The starting design was a 125-residue nanobody set against a mostly helical face of its target, a Nif11-like leader peptide family natural product precursor from Treponema primitia.

Target sequence: MAMHSAIEFIDRIRRDRSFRIAGYSVNTPEQFSAWIKAAGYNFTAGEIDDAFRVILLKAADEEAAEEIKEIRQWYTLQAQGMRS

Starting nanobody: QVQLVESGGGSVQAGGSLRLSCAASGYTSIINIYGWFRQAPGKEREGVAALRTSSGKTYYADSVKGRFTVSLDNAKNTVYLQMNSLKPEDTALYYCAAAPFGPSRILRPDEYDYWGQGTQVTVSA

Here is the predicted structure of the unmutated complex.
Amino acid sequence: MAMHSAIEFIDRIRRDRSFRIAGYSVNTPEQFSAWIKAAGYNFTAGEIDDAFRVILLKAADEEAAEEIKEIRQWYTLQAQGMRS
Amino acid sequence: QVQLVESGGGSVQAGGSLRLSCAASGYTSIINIYGWFRQAPGKEREGVAALRTSSGKTYYADSVKGRFTVSLDNAKNTVYLQMNSLKPEDTALYYCAAAPFGPSRILRPDEYDYWGQGTQVTVSA
Repeated sequence: MAMHSAIEFIDRIRRDRSFRIAGYSVNTPEQFSAWIKAAGYNFTAGEIDDAFRVILLKAADEEAAEEIKEIRQWYTLQAQGMRS
Repeated sequence: QVQLVESGGGSVQAGGSLRLSCAASGYTSIINIYGWFRQAPGKEREGVAALRTSSGKTYYADSVKGRFTVSLDNAKNTVYLQMNSLKPEDTALYYCAAAPFGPSRILRPDEYDYWGQGTQVTVSA
């Protein structure tokens, strides 16, 4: 259940510019988690990590892989609150 | 928030060179894409060059390949655009832009979230 939700979340971030811009605006890990849940997604930290690995393995080319790695880096910063 | 401040614009004769700078400040750790755009009067803003910080990969519009070079100084959070062999067609207001990540169309302005005020480049015949 939850890994499928993580894959859908990442796909939404890739496809839906308005959705990902809303994600940029969230300021705390708690608000980030709440935003994800309010949008209908539910997954653990391990499940989103696994989802990124699966999507990276399936990336069609180098540009797609770079985009996914950038999304992963952004997700990690937002989820962990490593702003300074 | 991320702030971008361009500098280095000016007037130059055709065939000359200019180096533009874009100093980034604020929450820059989330930025993976920097881009340079330009807009001439009455025209749409167009992508000139871009750099992915994650890989160091650079991208150029066909009209500037071989003449312009984009680079990044990570220590200063400053992006440069070295412009050589300038032509009157290069006259425009040049903008620095940034985003956390971008799709494969990295030279499209609608993919960028943070923008500078612009610096004017004027190339005389």

Residues are numbered sequentially along each chain, not by an antibody scheme. The binder's CDR3 placed F101 among target I13, R20, Y24, E70, I71 and W74, while its E111 and D113 paired with target R20 and R17, respectively. In CDR2, R52, S54, K57 and Y59 faced an acidic stretch formed by target E63, E66 and E70. In CDR1, Y27, I30 and N32 rested on target R83, L77 and E70, respectively. All structures and outcomes here were computed, not measured.

Trial 1 introduced Y27N, P100T and F101L, and predicted affinity fell. The model could not place the binder reliably. Each mutation removed a ring that had lain against the target, so lost packing was a plausible cause.

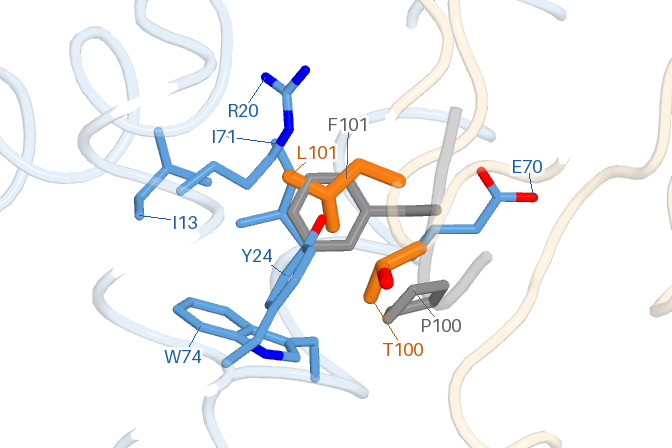
F101L and P100T near target R20, Y24 and W74, with old side chains gray, new ones orange and target residues blue. In every panel, a dashed line is a polar contact in that particular model; some don't hold up in repeat predictions, and the text doesn't count them.

Trial 2 combined Y27V, I30V and F101L and was predicted to be harmful. Again no dependable pose emerged. All three side chains became smaller, perhaps weakening the hold on target R83, L77 and the site around Y24 at once.

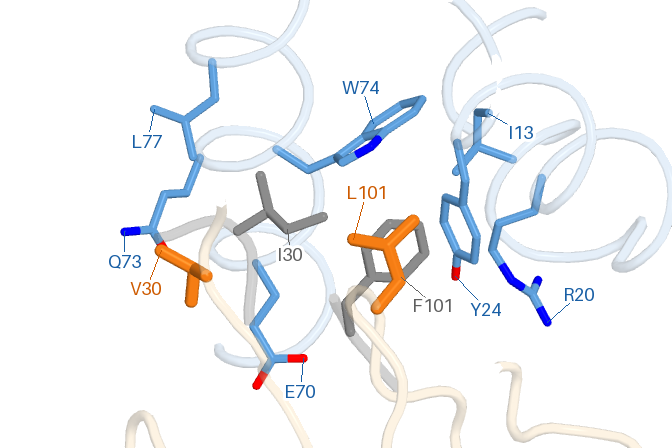
F101L and I30V near target Y24, W74 and L77.

In trial 3, S29W, N32K and Y59N gave a predicted loss. The binder's S29 had grazed target Q73 and L77, N32 had lain on E70, and Y59 had hydrogen-bonded to E63. The variant's placement was too uncertain to show what replaced these contacts.

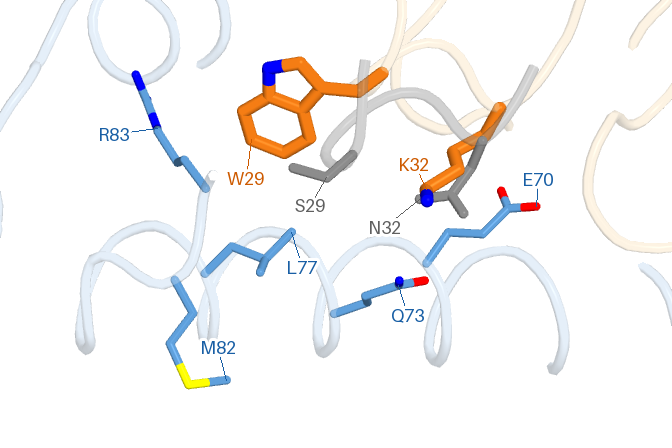
S29W and N32K near target E70, Q73 and L77.

Trial 4, with S29L, S55T and G102R, was predicted to be deleterious. All three positions had touched the target only lightly, and the variant found no clear pose. An arginine might seem suited to target E67 and E70, but there may have been no room for it at binder position 102.

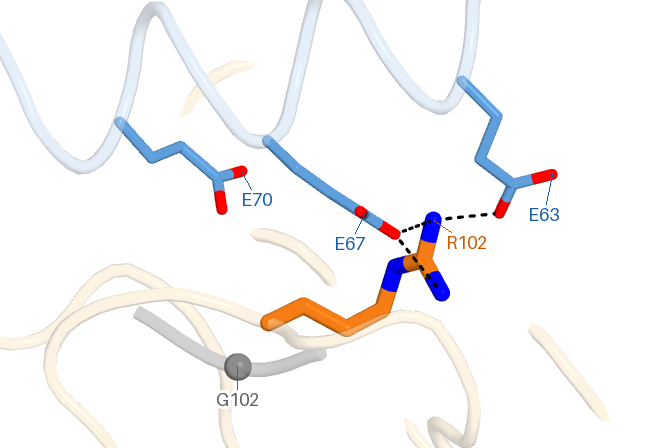
G102R near target E63, E67 and E70.

Trial 5 made I30V, S54T and Y59L and was predicted to be neutral, so the starting design remained the running best. The binder's V30 touched target W74 as well as L77, and K57 gained a salt bridge to target E62. Against that, CDR2 lost its hydrogen bonds from positions 54 and 59, and binder E111 left target R20. These changes may have cancelled out.

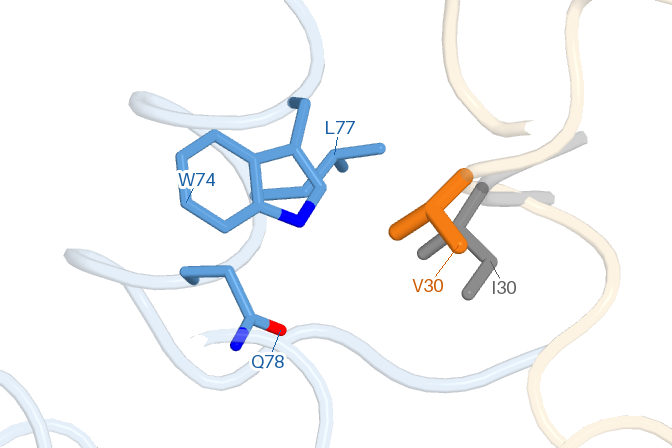
I30V near target W74, L77 and Q78.

Trial 6 brought I30P, A99R and S104V, and predicted affinity rose. The pose shifted, and two CDR3 positions without steady contacts became engaged. The binder's R99 formed a salt bridge with target E67 and a hydrogen bond to the backbone of target R14, despite lying near the like charge of R20. Binder V104 settled on target E63 and A64, while P30 gave up the contact with L77. The wider CDR3 footprint probably helped, and all three mutations were carried forward.

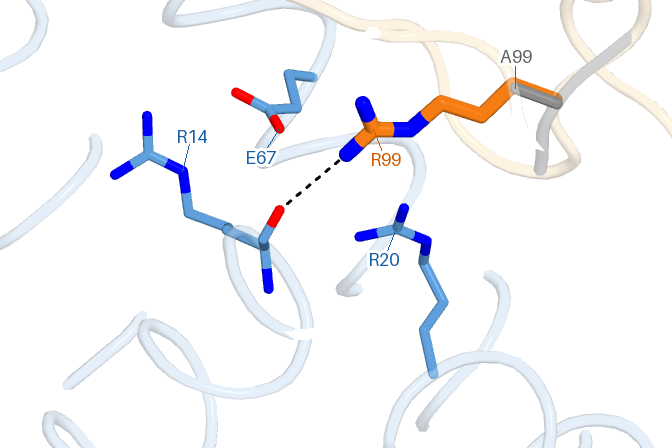
A99R near target R14, R20 and E67, with the old binder laid onto the new pose.

With S29L, N32Y and P103G, trial 7 was predicted to bind more tightly and became the running best. The binder's L29 packed against target L77 and Q78, where serine had made no lasting contact. Its Y32 extended from target E70 to Q73, and the backbone of G103 hydrogen-bonded to target E67. Larger CDR1 side chains seemed to cover this helix better. S29L had also appeared in trial 4, so its value probably depended on the accompanying residues.

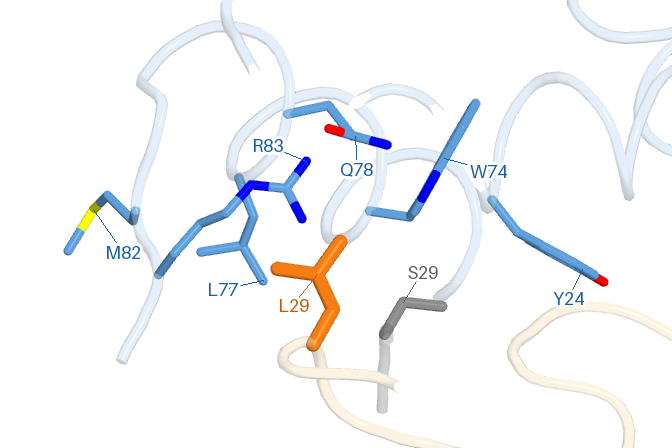
S29L near target W74, L77 and Q78.

Trial 8 tried L29S, Y32N and G102R, and predicted affinity fell steeply. No convincing pose remained. The reversions took away the new CDR1 packing, while arginine replaced a glycine whose backbone had bonded to target E70. Either change could have contributed.

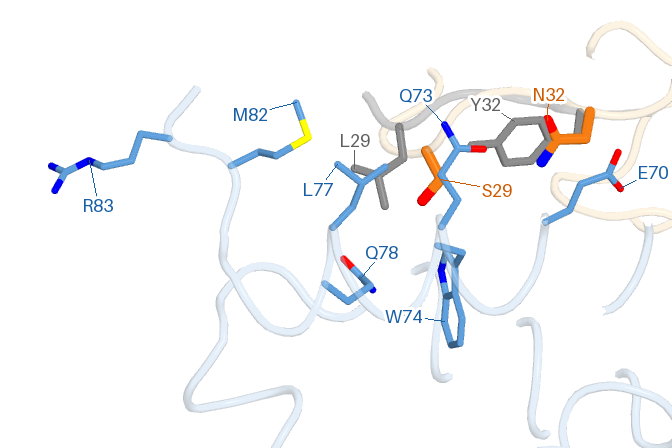
L29S and Y32N near target E70, Q73, L77 and Q78.

T28V, S54G and G102S, in trial 9, produced a large predicted loss. The binder's V28 could not keep threonine's hydrogen bond to target R83, and G54 lost serine's bonds to target E66 and E70. Binder S102 added a side-chain bond to E70, but neighboring G103 lost its bond to target E67. The missing hydroxyls apparently outweighed the new one.

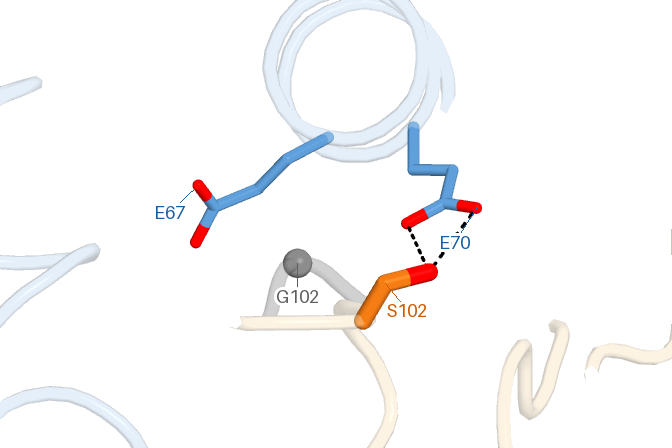
G102S near target E67 and E70.

Trial 10 introduced Y32F, I33L and G102N and was predicted to be strongly harmful. The binder could not be positioned with confidence. Position 32 kept its ring and position 33 had only brushed target E70, which cast suspicion on the added side chain at 102, although the lost tyrosine hydroxyl could also have mattered.

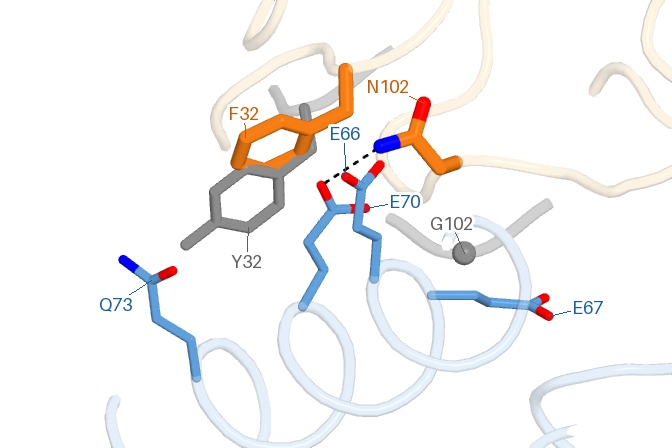
G102N and Y32F near target E67, E70 and Q73.

Trial 11 paired F101L with Y112V for a predicted gain, and both were kept. The binder's L101 dropped phenylalanine's contacts with target I13, R20 and E70, but retained Y24, I71 and W74 and added a backbone hydrogen bond to Y24. Binder V112 made a backbone bond to target R17, which tyrosine had only skimmed. Smaller side chains may have let CDR3 sit closer. F101L had been part of the losses in trials 1 and 2, but with different partners and on the starting design.

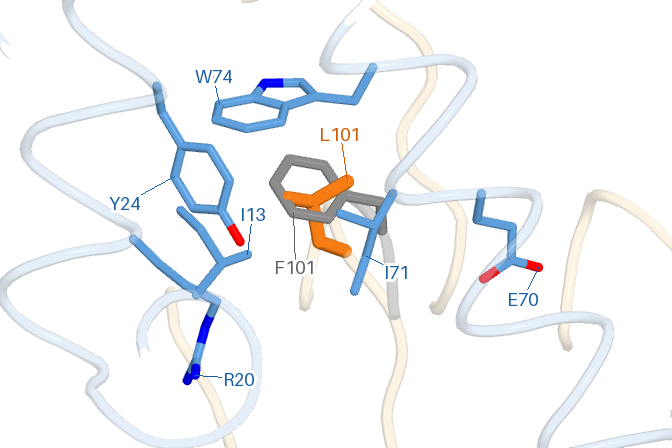
F101L near target Y24, I71 and W74.

In trial 12, L29S, P100G and G102P were predicted to be highly deleterious. The pose moved, and binder position 29 lost its packing on target L77, Q78 and R83. The binder's Y27 and Y32 also left target Y24 and E70. G100 traded packing on target Y24 for a backbone bond, and P102 touched target E70 and W74, but these evidently did not make up for the loosened CDR1.

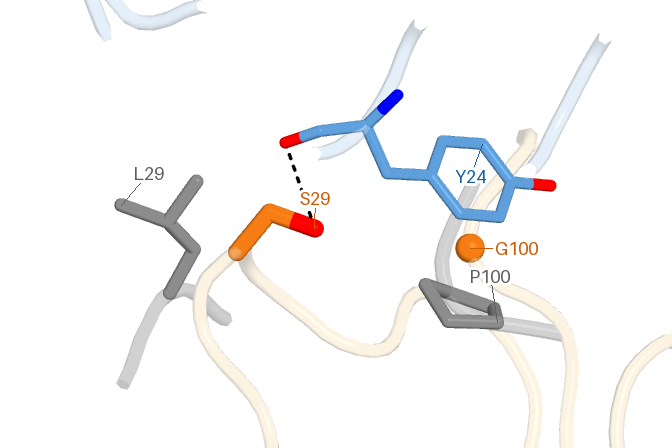
L29S and P100G near target Y24, with the old binder laid onto the new pose.

Trial 13, carrying L29W, Y32N and G103Y, was predicted to bind far more weakly. The binder's W29 kept leucine's contacts and added target W74, while Y103 lay on target E63 and E67. Binder N32 hydrogen-bonded to target E70 but no longer reached Q73, and Y27 and S54 lost packing. The bulky additions may have displaced their neighbors, though the contacts did not clearly account for so large a drop.

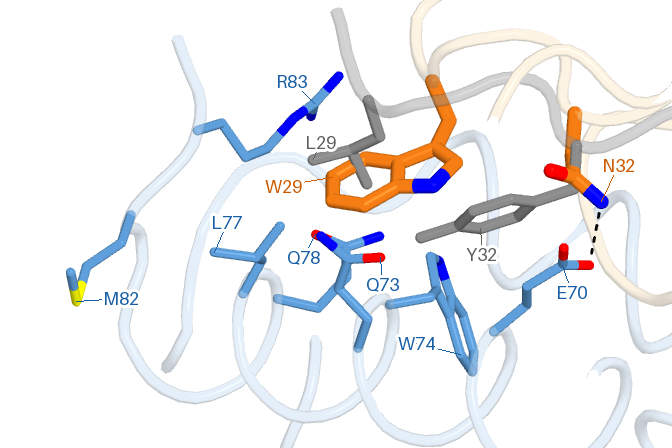
L29W and Y32N near target E70, Q73, W74 and L77.

Trial 14 made Y27F and D113N, and predicted affinity dropped sharply. The binder's D113 had formed a salt bridge with target R20, a backbone bond to R17, and a hydrogen bond and packing with Y24. Neutral N113 lost all of these and touched only target I21. Binder F27 also slipped from target Y24. The missing negative charge was a likely cause, though the tyrosine hydroxyl went with it.

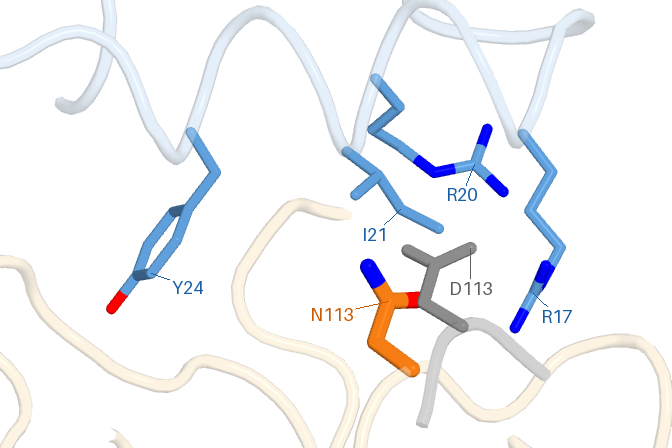
D113N near target R17, R20, I21 and Y24.

Y27L, K57Y and L101V gave a predicted loss in trial 15. The binder's V101 reproduced leucine's contacts, whereas L27 left target Y24 and Y57 could not replace lysine's salt bridge to target E62. Binder L29 also moved from target L77 toward Y24 and W74. This pointed more to positions 27 and 57 than to 101.

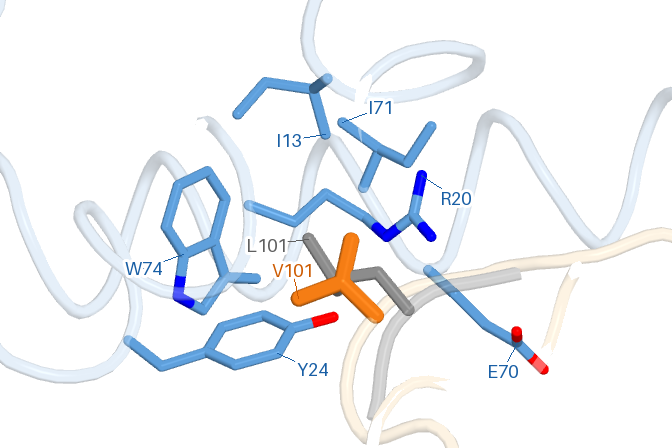
L101V near target Y24, I71 and W74.

Trial 16 combined R52Y, R99W and G102A and was predicted to be very harmful. The model gave no trustworthy pose. The binder's R52 had formed salt bridges with target E66 and E70, and R99 had bonded to the backbone of target R14. Uncharged rings probably suited these polar sites poorly, and the glycine at 102 was lost as well.

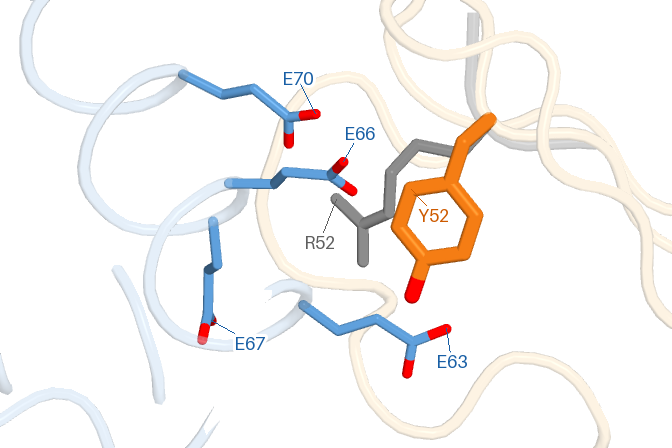
R52Y near target E63, E66 and E70, with the variant laid onto the earlier design's pose.

Trial 17 introduced T28P, G103P and D113E, which were predicted to be beneficial and were carried forward. The binder's longer E113 gave up the backbone bond to target R17, but kept the R20 salt bridge and the Y24 contacts while adding packing on I21. Binder P28 made a backbone bond to target S84, and Y27 gained a hydrogen bond to target W74. The restored P103 only grazed target E67, as glycine had. The prolines may have steadied the loops, even as binder Y59 lost target E63 and R99 lost target R14.

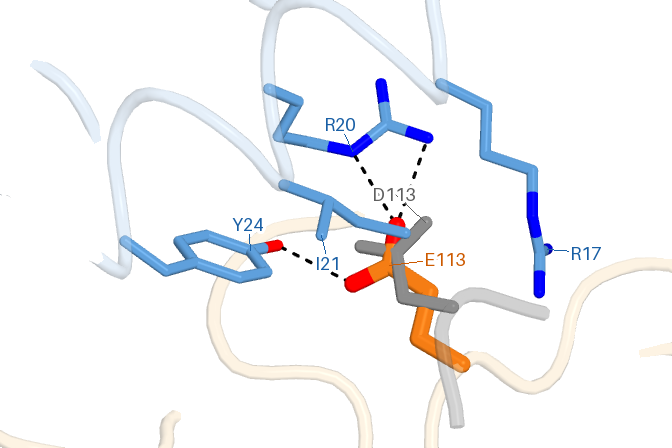
D113E near target R20, I21 and Y24.

With Y32N, V104G and E113D, trial 18 was predicted to bind more weakly. The binder's N32 stayed on target E70 but lost Q73, and G104 exchanged packing on target E63 and E66 for a backbone bond to E63. Binder D113 regained target R17 but left I21. The shorter side chains seemingly covered too little surface, despite new CDR2 salt bridges to target E63.

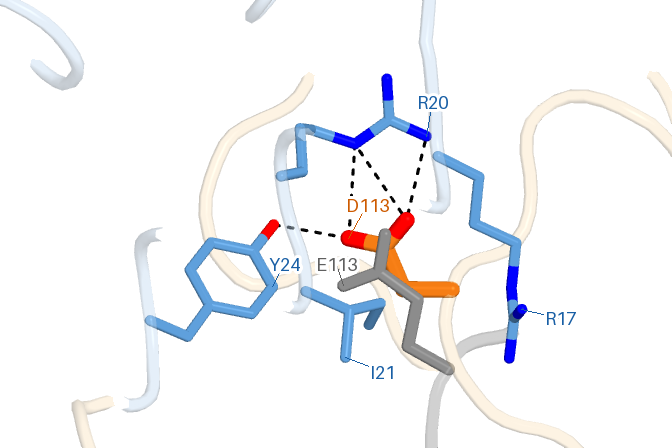
E113D near target R17, R20, I21 and Y24.

In trial 19, Y32L, L101D and E113R caused a large predicted loss. No reliable pose was found. The mutations removed the binder's hydrogen bond to target Q73, put a charge where leucine had packed on target Y24, I71 and W74, and replaced target R20's acidic partner with a like charge. Any of these could have been costly.

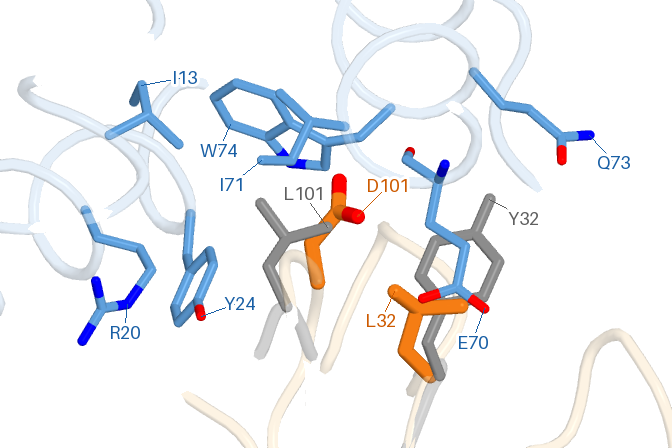
L101D and Y32L near target Y24, E70, Q73 and W74, with the variant laid onto the earlier design's pose.

The best design overall came from trial 17. It had a confidently modelled interface and was predicted to bind far more tightly than the start, carrying T28P, S29L, I30P, N32Y, A99R, F101L, S104V, Y112V and D113E.

Final nanobody: QVQLVESGGGSVQAGGSLRLSCAASGYPLPIYIYGWFRQAPGKEREGVAALRTSSGKTYYADSVKGRFTVSLDNAKNTVYLQMNSLKPEDTALYYCAARPLGPVRILRPDEVEYWGQGTQVTVSA

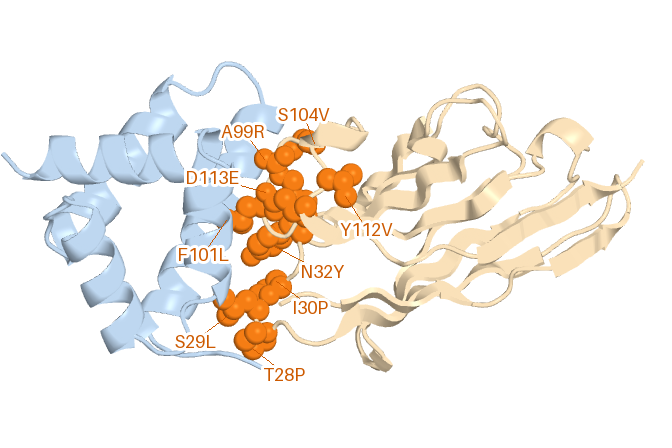
The whole final complex, with the target pale blue, the binder pale orange and side chains that differ from the start as orange spheres.

Mutations always came in groups, so the preferences of single positions remained inferences. In CDR3, the predictions favored a nonpolar residue, best of all leucine, at binder position 101 against target Y24, I71 and W74, with P100 beside it. They favored an acid at 113, preferably glutamate, to pair with target R20 and cover I21 and Y24, along with R99, V104 and V112. In CDR1, they favored leucine at 29 on target L77 and Q78, tyrosine at 27 by target Y24 and W74, and tyrosine at 32 spanning target E70 and Q73. In CDR2, they favored keeping the positive R52 and K57 and the hydroxyl of S54 opposite the target's glutamates. They argued against a charge at binder position 101, a neutral or positive residue at 113, and any replacement of Y27, Y32 or G102, since every such variant was a predicted loss.